# Engineering a nanobody against human staphylococcal nuclease domain-containing protein 1

Target, the protein's TNase-like domain: GRSEAVVEYVFSGSRLKLYLPKETCLITFLLAGIECPRGARNLPGLVQEGEPFSEEATLFTKELVLQREVEVEVESMDKAGNFIGWLHIDGANLSVLLVEHALSKVHFTAERSSYYKSLLSAEEAAKQKKEKVWAH

Starting nanobody, numbered sequentially along the chain: QLQLQESGPGLVKPSETLSLTCTVSGGSVSDYFYYWGWIRQPPGKGLEWIGHIYYKGRAKYEPSLENRVTISVDTSKNQFSLKLSSVTAADTAVYYCARESYHGEIDHRGQGTLVTVSS

Predicted structure:
């Protein structure tokens, strides 16, 4: 089932902090099914620039969902305590929207989901436009 | 607790292939949400990302190394590996295996193993 949440913060196009009012807790939430361009890495000794369009994907997600009420479906939790699943804003699946706008690519985590067909359709349409993550 | 342990020869002759294995315990290389990668630190220099692999998918490599590097995964042994061909002294480094989240964070790495390229 879907849980109600409020988006408290957006770390990247696919990584968010959510407040769950009924559970009265904050969680880190990762969008399933997609791989956004990686952001810059700045670890001790390792400096690696972000991939093209990583900041655009972040801004896209912020503009759509930041401080808004959303519904989420949790599929799993990783060992670092991040919840992984699907986020719906105004009835639209955010992972599909990111793929549709060429700001993300379909990831193998989508294969077993009920959203896989929608994701592949969105990805194919985005590929044909050859923009953003599909420019080459 | 997740642990990553590098293994392989510490000395490799120039022009030969450097080969390392990372054994994963306390976790699975088949985890849908992670990539498995290699980084290195040449003496006196910063860390350099080599590449990573998703267990069901393709590897991605640092462009300057792409022609010489292969990363592979063996899910039955819960291991992944690095092969770097045609090595020179410039490839002398401490090599670390690493776990990367699919959203781009390196959140674990091994203790590292020194590989020296020398005659």
């Amino acid at each position: 089932g879907r849980s109600e949440a409020v988006v408290e913060y957006v770390f990247s196009g696919s990584r968010l902090k959510l407040y769950l009012p009924k559970e009265t807790c904050l969680i880190t939430f990762l969008l399933a099914g997609i791989e956004c361009p990686r952001g810059a890495r700045n670890l001790p000794g390792l400096v690696q620039e972000g991939e093209p369009f990583s900041e655009e994907a972040t801004l896209f997600t912020k503009e759509l969902v930041l401080q808004r009420e959303v519904e989420v479906e949790v599929e799993s939790m990783d060992k670092a305590g991040n919840f992984i699943g699907w986020l719906h804003i105004d009835g639209a699946n955010l992972s599909v929207l990111l793929v549709e706008h060429a700001l993300s690519k379909v990831h193998f985590t989508a294969e077993r989901s009920s959203y896989y067909k929608s994701l592949l359709s969105a990805e194919e349409a985005a590929k044909q436009k050859k923009e953003k993550v599909w420019a080459h | 607790q997740l642990q990553l342990q590098e293994s392989g020869p510490g000395l490799v002759k120039p022009s030969e292939t450097l080969s390392l294995t990372c054994t994963v315990s306390g976790g699975s290389v088949s985890d849908y949400f992670y990539y498995w990668g290699w980084i290195r630190q040449p003496p006196g220099k910063g860390l350099e990302w080599i590449g990573h692999i998703y267990y069901k998918g393709r590897a991605k490599y640092e462009p300057s190394l792409e022609n010489r590097v292969t990363i592979s995964v063996d899910t039955s042994k819960n291991q992944f590996s690095l092969k770097l061909s045609s090595v020179t002294a410039a490839d002398t480094a401490v090599y670390y295996c690493a776990r990367e989240s699919y959203h781009g964070e390196i959140d674990h790495r091994g203790q590292g193993t020194l590989v020296t390229v020398s005659s």

All structures and changes in binding described here are computed predictions, not laboratory measurements.

## D31E+F33Y+K56R

The mutant D31E+F33Y+K56R is predicted to stabilize the complex and becomes the baseline. In CDR1, Asp31 has no steady partner, whereas the longer Glu31 forms a salt bridge with target Lys79. Tyr33 keeps a ring against target Ile84 and Thr109 and adds a hydrogen bond to Glu75. In CDR2, Arg56 preserves the salt bridge to target Glu111 and also lies against Phe108. Any of these gains could contribute.

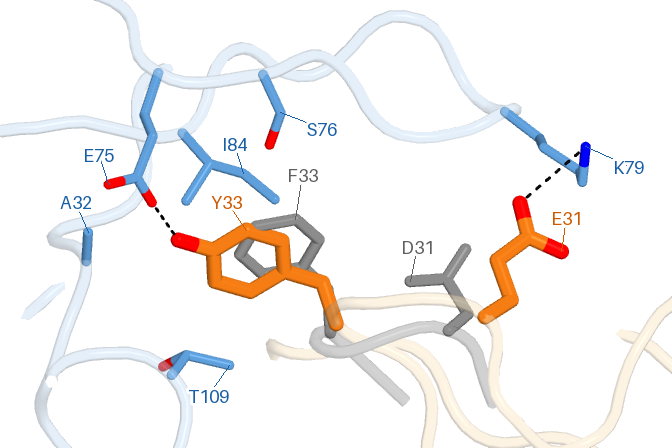
F33Y and D31E near target Glu75, Lys79, Ile84 and Thr109, with old side chains gray, new ones orange and target residues blue. The close-ups each come from a single predicted structure, whose polar contacts are dashed; some don't hold up in repeat predictions, and the text doesn't count them.

## E31W+K60N+Y102S

Strong destabilization is predicted for E31W+K60N+Y102S, so the baseline stays. The replacements remove the charges that pair Glu31 with target Lys79, and CDR2's Lys60 with target Glu35 and Glu51. They also delete the CDR3 ring that nestles among target Leu30, Ile84 and His107. The mutant cannot be placed reliably on the target, so its new contacts are unknown.

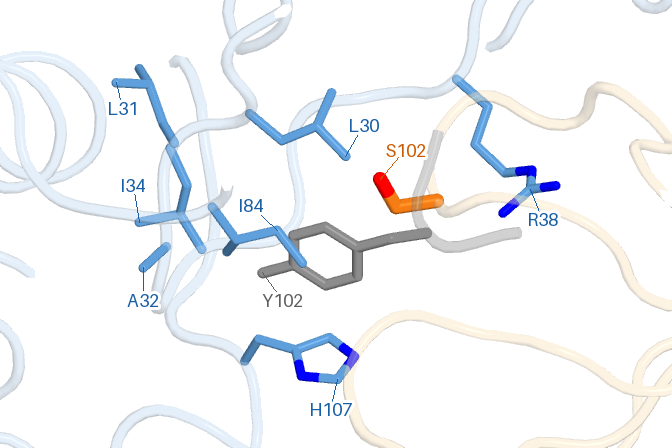
Y102S among target Leu30, Ile34, Ile84 and His107.

## Y32N+Y33N+G104Y

Y32N+Y33N+G104Y leaves predicted stability about the same and is not adopted. The asparagines still touch target Thr109 and Ile84 but lose the tyrosines' hydrogen bonds. In CDR3, Tyr104 adds contact with target Arg38 and a hydrogen bond to the Cys36 backbone. A gain in one loop may offset a loss in the other.

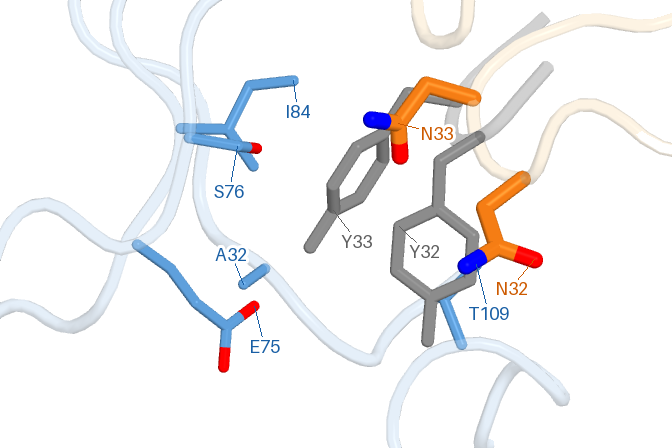
Y33N and Y32N beside target Glu75, Ile84 and Thr109.

## Y32R+R58S+E105D

Together, Y32R+R58S+E105D are predicted to stabilize the complex, and all three enter the baseline. Arg32 keeps the tyrosine's hydrogen bond to the target's Thr109 backbone and adds a salt bridge to Glu75, despite the nearby positive charge of target Arg112. Binder positions 58 in CDR2 and 105 in CDR3 only graze the target before and after. The new charge pair is a plausible cause, though it is not tested alone.

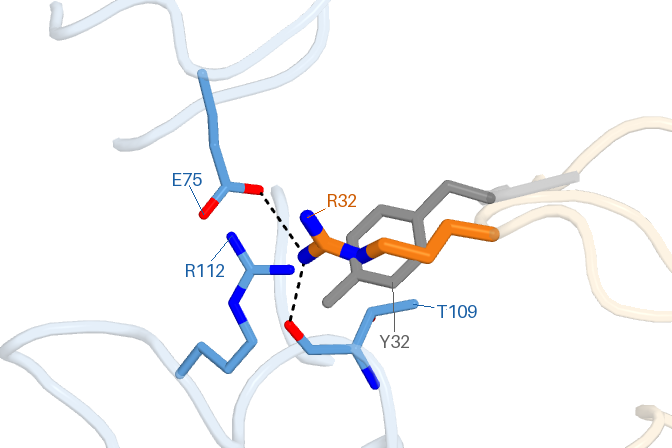
Y32R with target Glu75, Thr109 and Arg112.

## G104Y+I106L

The CDR3 mutant G104Y+I106L is predicted to stabilize the complex and is carried forward. Tyr104 retains glycine's backbone hydrogen bond to target Arg41, while its side chain rests against Arg38 and bonds to the Cys36 backbone. Leu106 meets target Leu43 much as isoleucine does. The added contacts point to the tyrosine, although the leucine may contribute.

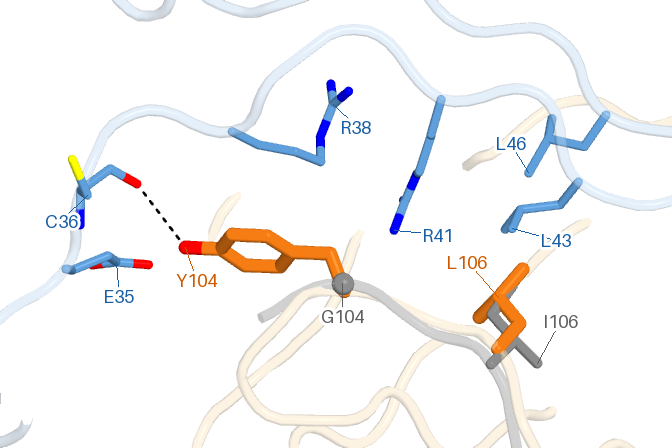
G104Y and I106L alongside target Cys36, Arg38, Arg41 and Leu43.

## E31D+R56K+H103Y

E31D+R56K+H103Y is predicted to destabilize the complex slightly and is set aside. Asp31 and Lys56 keep their salt bridges. In CDR3, Tyr103 preserves histidine's contacts with target Arg15 and Leu30 and adds hydrogen bonds to Asp78 and Asn82. Elsewhere, binder Tyr33 trades target Glu75 for Ser76, and binder Tyr34 loses its bond to the target's Lys79 backbone. New local hydrogen bonds need not improve the whole interface.

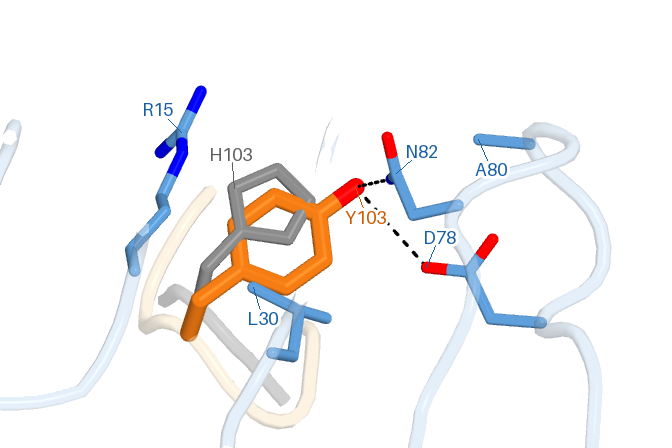
H103Y amid target Arg15, Leu30, Asp78 and Asn82.

## R32K+R56K

With R32K+R56K, predicted stability is essentially unchanged, and the baseline keeps its arginines. Lys32 still pairs with target Glu75, while Lys56 still pairs with target Glu111 and touches Phe108. Positive charge appears to matter more here than which basic side chain supplies it.

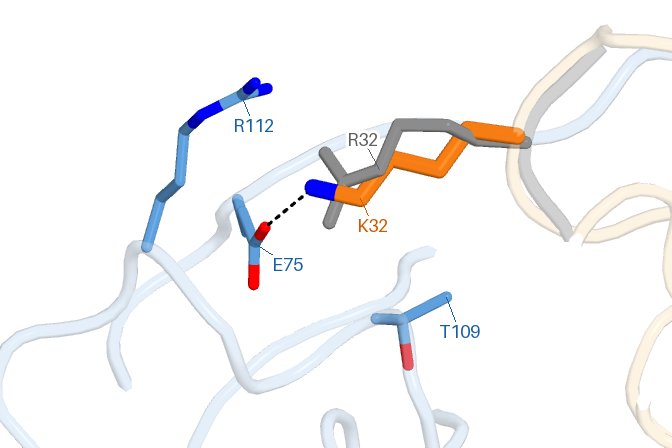
R32K near target Glu75, Thr109 and Arg112.

## E31D+R32L+Y104G

The combination E31D+R32L+Y104G is predicted to destabilize the complex and is dropped. Asp31 still reaches target Lys79, but nonpolar Leu32 gives up the interactions with target Glu75 and the Thr109 backbone. Gly104 keeps its backbone bond to target Arg41 but has no side chain to offer Cys36 or Arg38. Losses in both loops probably contribute.

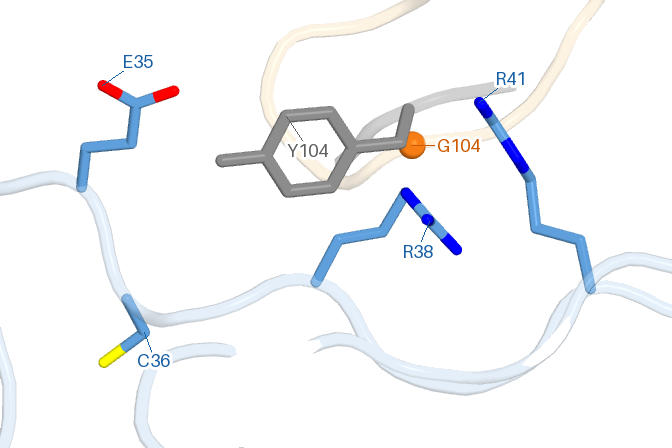
Y104G beside target Cys36, Arg38 and Arg41.

## Y33K+Y35N+R56L

For Y33K+Y35N+R56L, the prediction is severe destabilization, and the baseline stands. The mutant lacks the Tyr33 ring that covers target Ser76, Ile84 and Thr109, the CDR1 tyrosine at 35 that bonds to target His107, and the charge that complements target Glu111. No dependable model of the complex emerges, and the cost cannot be assigned to any one replacement.

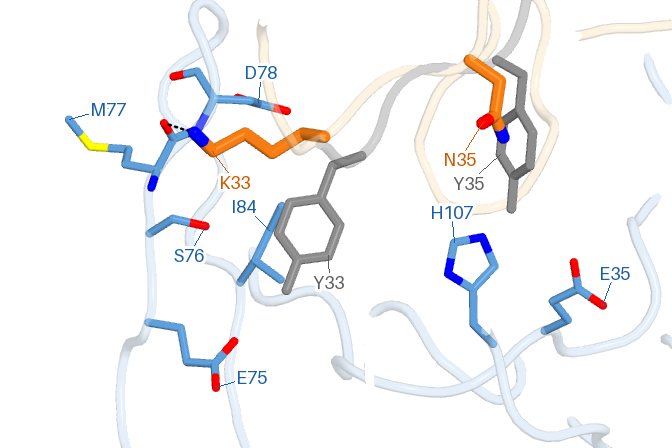
Y33K and Y35N with target Glu75, Ser76, Ile84 and His107.

## R56I+Y104D

R56I+Y104D is predicted to destabilize the complex greatly and is discarded. Ile56 stays against target Phe108 but cannot form a salt bridge with Glu111. Asp104 gains one with target Arg38, yet the hydrogen bonds to Cys36 and Arg41 disappear, as does the pairing of binder Glu31 with target Lys79. The new charge pair apparently cannot repay these losses.

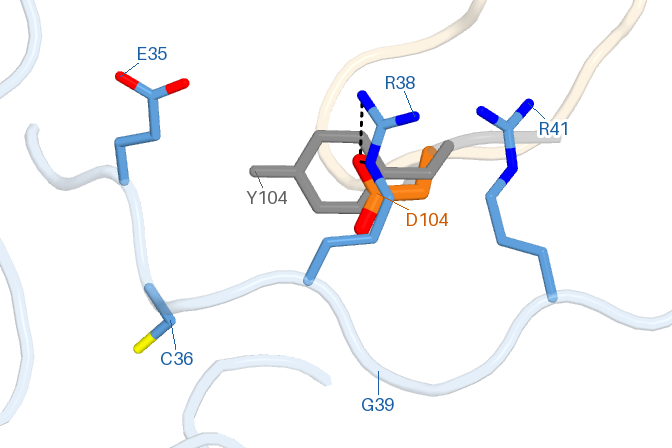
Y104D near target Glu35, Cys36, Arg38 and Arg41.

## E31D+R56K

Restoring two starting residues through E31D+R56K is predicted to destabilize the complex, so neither is kept. Both retain their salt bridges, and their own contacts do not explain the result, although binder Arg32 loses its pairing with target Glu75. Since R56K is tolerated alongside R32K, the shorter acid at 31 is the likelier liability. The same pair costs only slightly when H103Y accompanies it, suggesting that Tyr103 helps in that background.

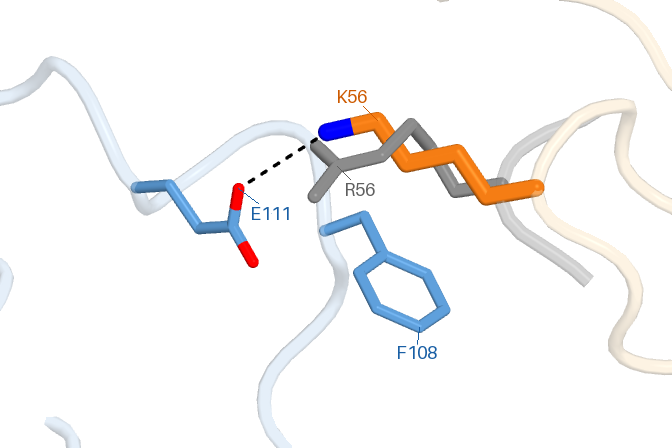
R56K beside target Phe108 and Glu111.

## R32K+H103G+Y104G

A less stable complex is predicted for R32K+H103G+Y104G, which is not retained. Lys32 maintains arginine's main interactions. Gly103 exchanges side-chain contact with target Arg15 and Leu30 for a backbone hydrogen bond to Arg15, and Gly104 is left with only marginal contact. Adjacent glycines may loosen CDR3 as well as shrinking its contact surface.

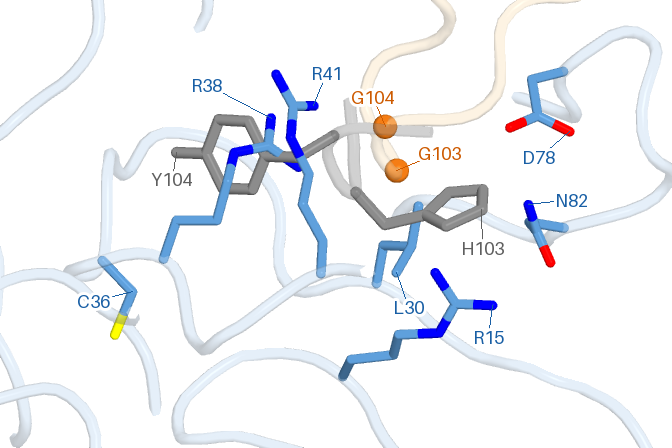
H103G and Y104G with target Arg15, Leu30, Cys36, Arg38 and Arg41.

## R56K+H103G+L106I

R56K+H103G+L106I has little predicted effect on stability, and the baseline remains. Lys56 and Ile106 preserve the contacts at their positions, while Gly103 again bonds through its backbone to target Arg15. The histidine side chain thus seems dispensable while Tyr104 is present, which suggests that losing the tyrosine weighs more in the preceding mutant.

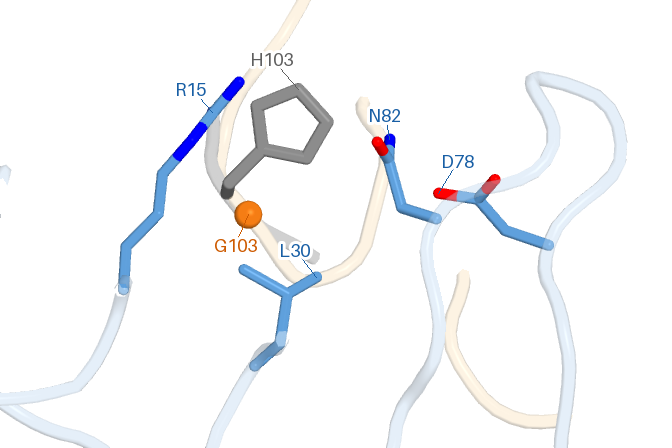
H103G near target Arg15, Leu30, Asp78 and Asn82.

## Y54E+Y104D

The mutant Y54E+Y104D is predicted to destabilize the complex sharply and is rejected. In CDR2, Tyr54 spans target His107, Phe108 and Thr109, whereas Glu54 touches only Phe108. Asp104 keeps contact with target Arg38 and Arg41 but loses the bond to Cys36. Exchanging rings for acids probably sacrifices close fit and adds a cost for drawing charges out of water.

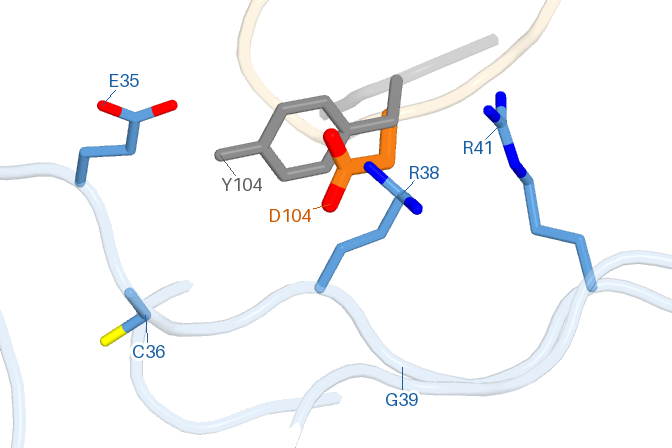
Y104D alongside target Glu35, Cys36, Arg38 and Arg41.

## D31E+Y32R+F33Y+K56R+R58S+G104Y+E105D+I106L

The best design overall is the baseline established by G104Y+I106L. With these eight replacements, it is predicted to form a far more stable complex than the starting nanobody, and its interface is modelled with confidence.

Final sequence: QLQLQESGPGLVKPSETLSLTCTVSGGSVSERYYYWGWIRQPPGKGLEWIGHIYYRGSAKYEPSLENRVTISVDTSKNQFSLKLSSVTAADTAVYYCARESYHYDLDHRGQGTLVTVSS

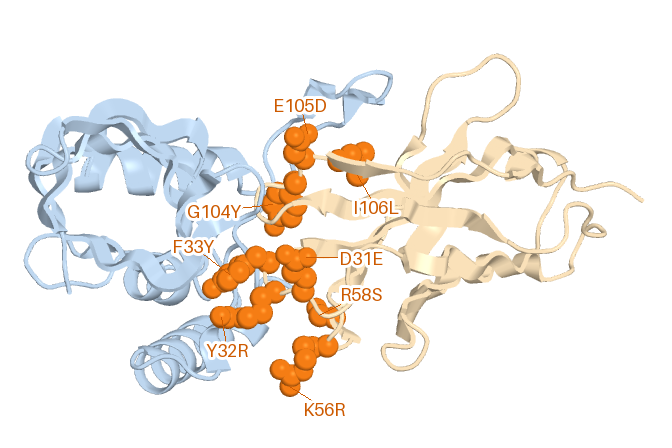
The whole final complex, with the target pale blue, the binder pale orange and side chains that differ from the start as orange spheres.

## What the target wants from a binder

The predictions favor tyrosines that combine broad contact with hydrogen bonding: binder Tyr33 at target Ile84, Thr109 and Glu75; binder Tyr102 at target Leu30, Ile84, His107 and the Gly33 and Ile34 backbone; and binder Tyr104 at target Arg38 and Cys36. Binder Tyr35 and Tyr54 engage the region around target His107, and binder Tyr34 lies against target Lys79.

They also favor complementary charges: glutamate at binder position 31 for target Lys79, and arginine or lysine at 32 and 56 for target Glu75 and Glu111. Binder Lys60 pairs with target Glu35 and Glu51. Leucine or isoleucine at 106 suits target Leu43, and position 103 appears permissive. Binder Glu100 and framework Leu47 and Trp49 also make contacts, but their importance is untested.

The predictions disfavor mutants that shorten Glu31, put aliphatic residues at 32 or 56, or replace Tyr104 with glycine or aspartate. Every severe loss includes exchanging an interface tyrosine for a small polar or charged residue. Because these replacements come in groups, the preference at each position remains an inference.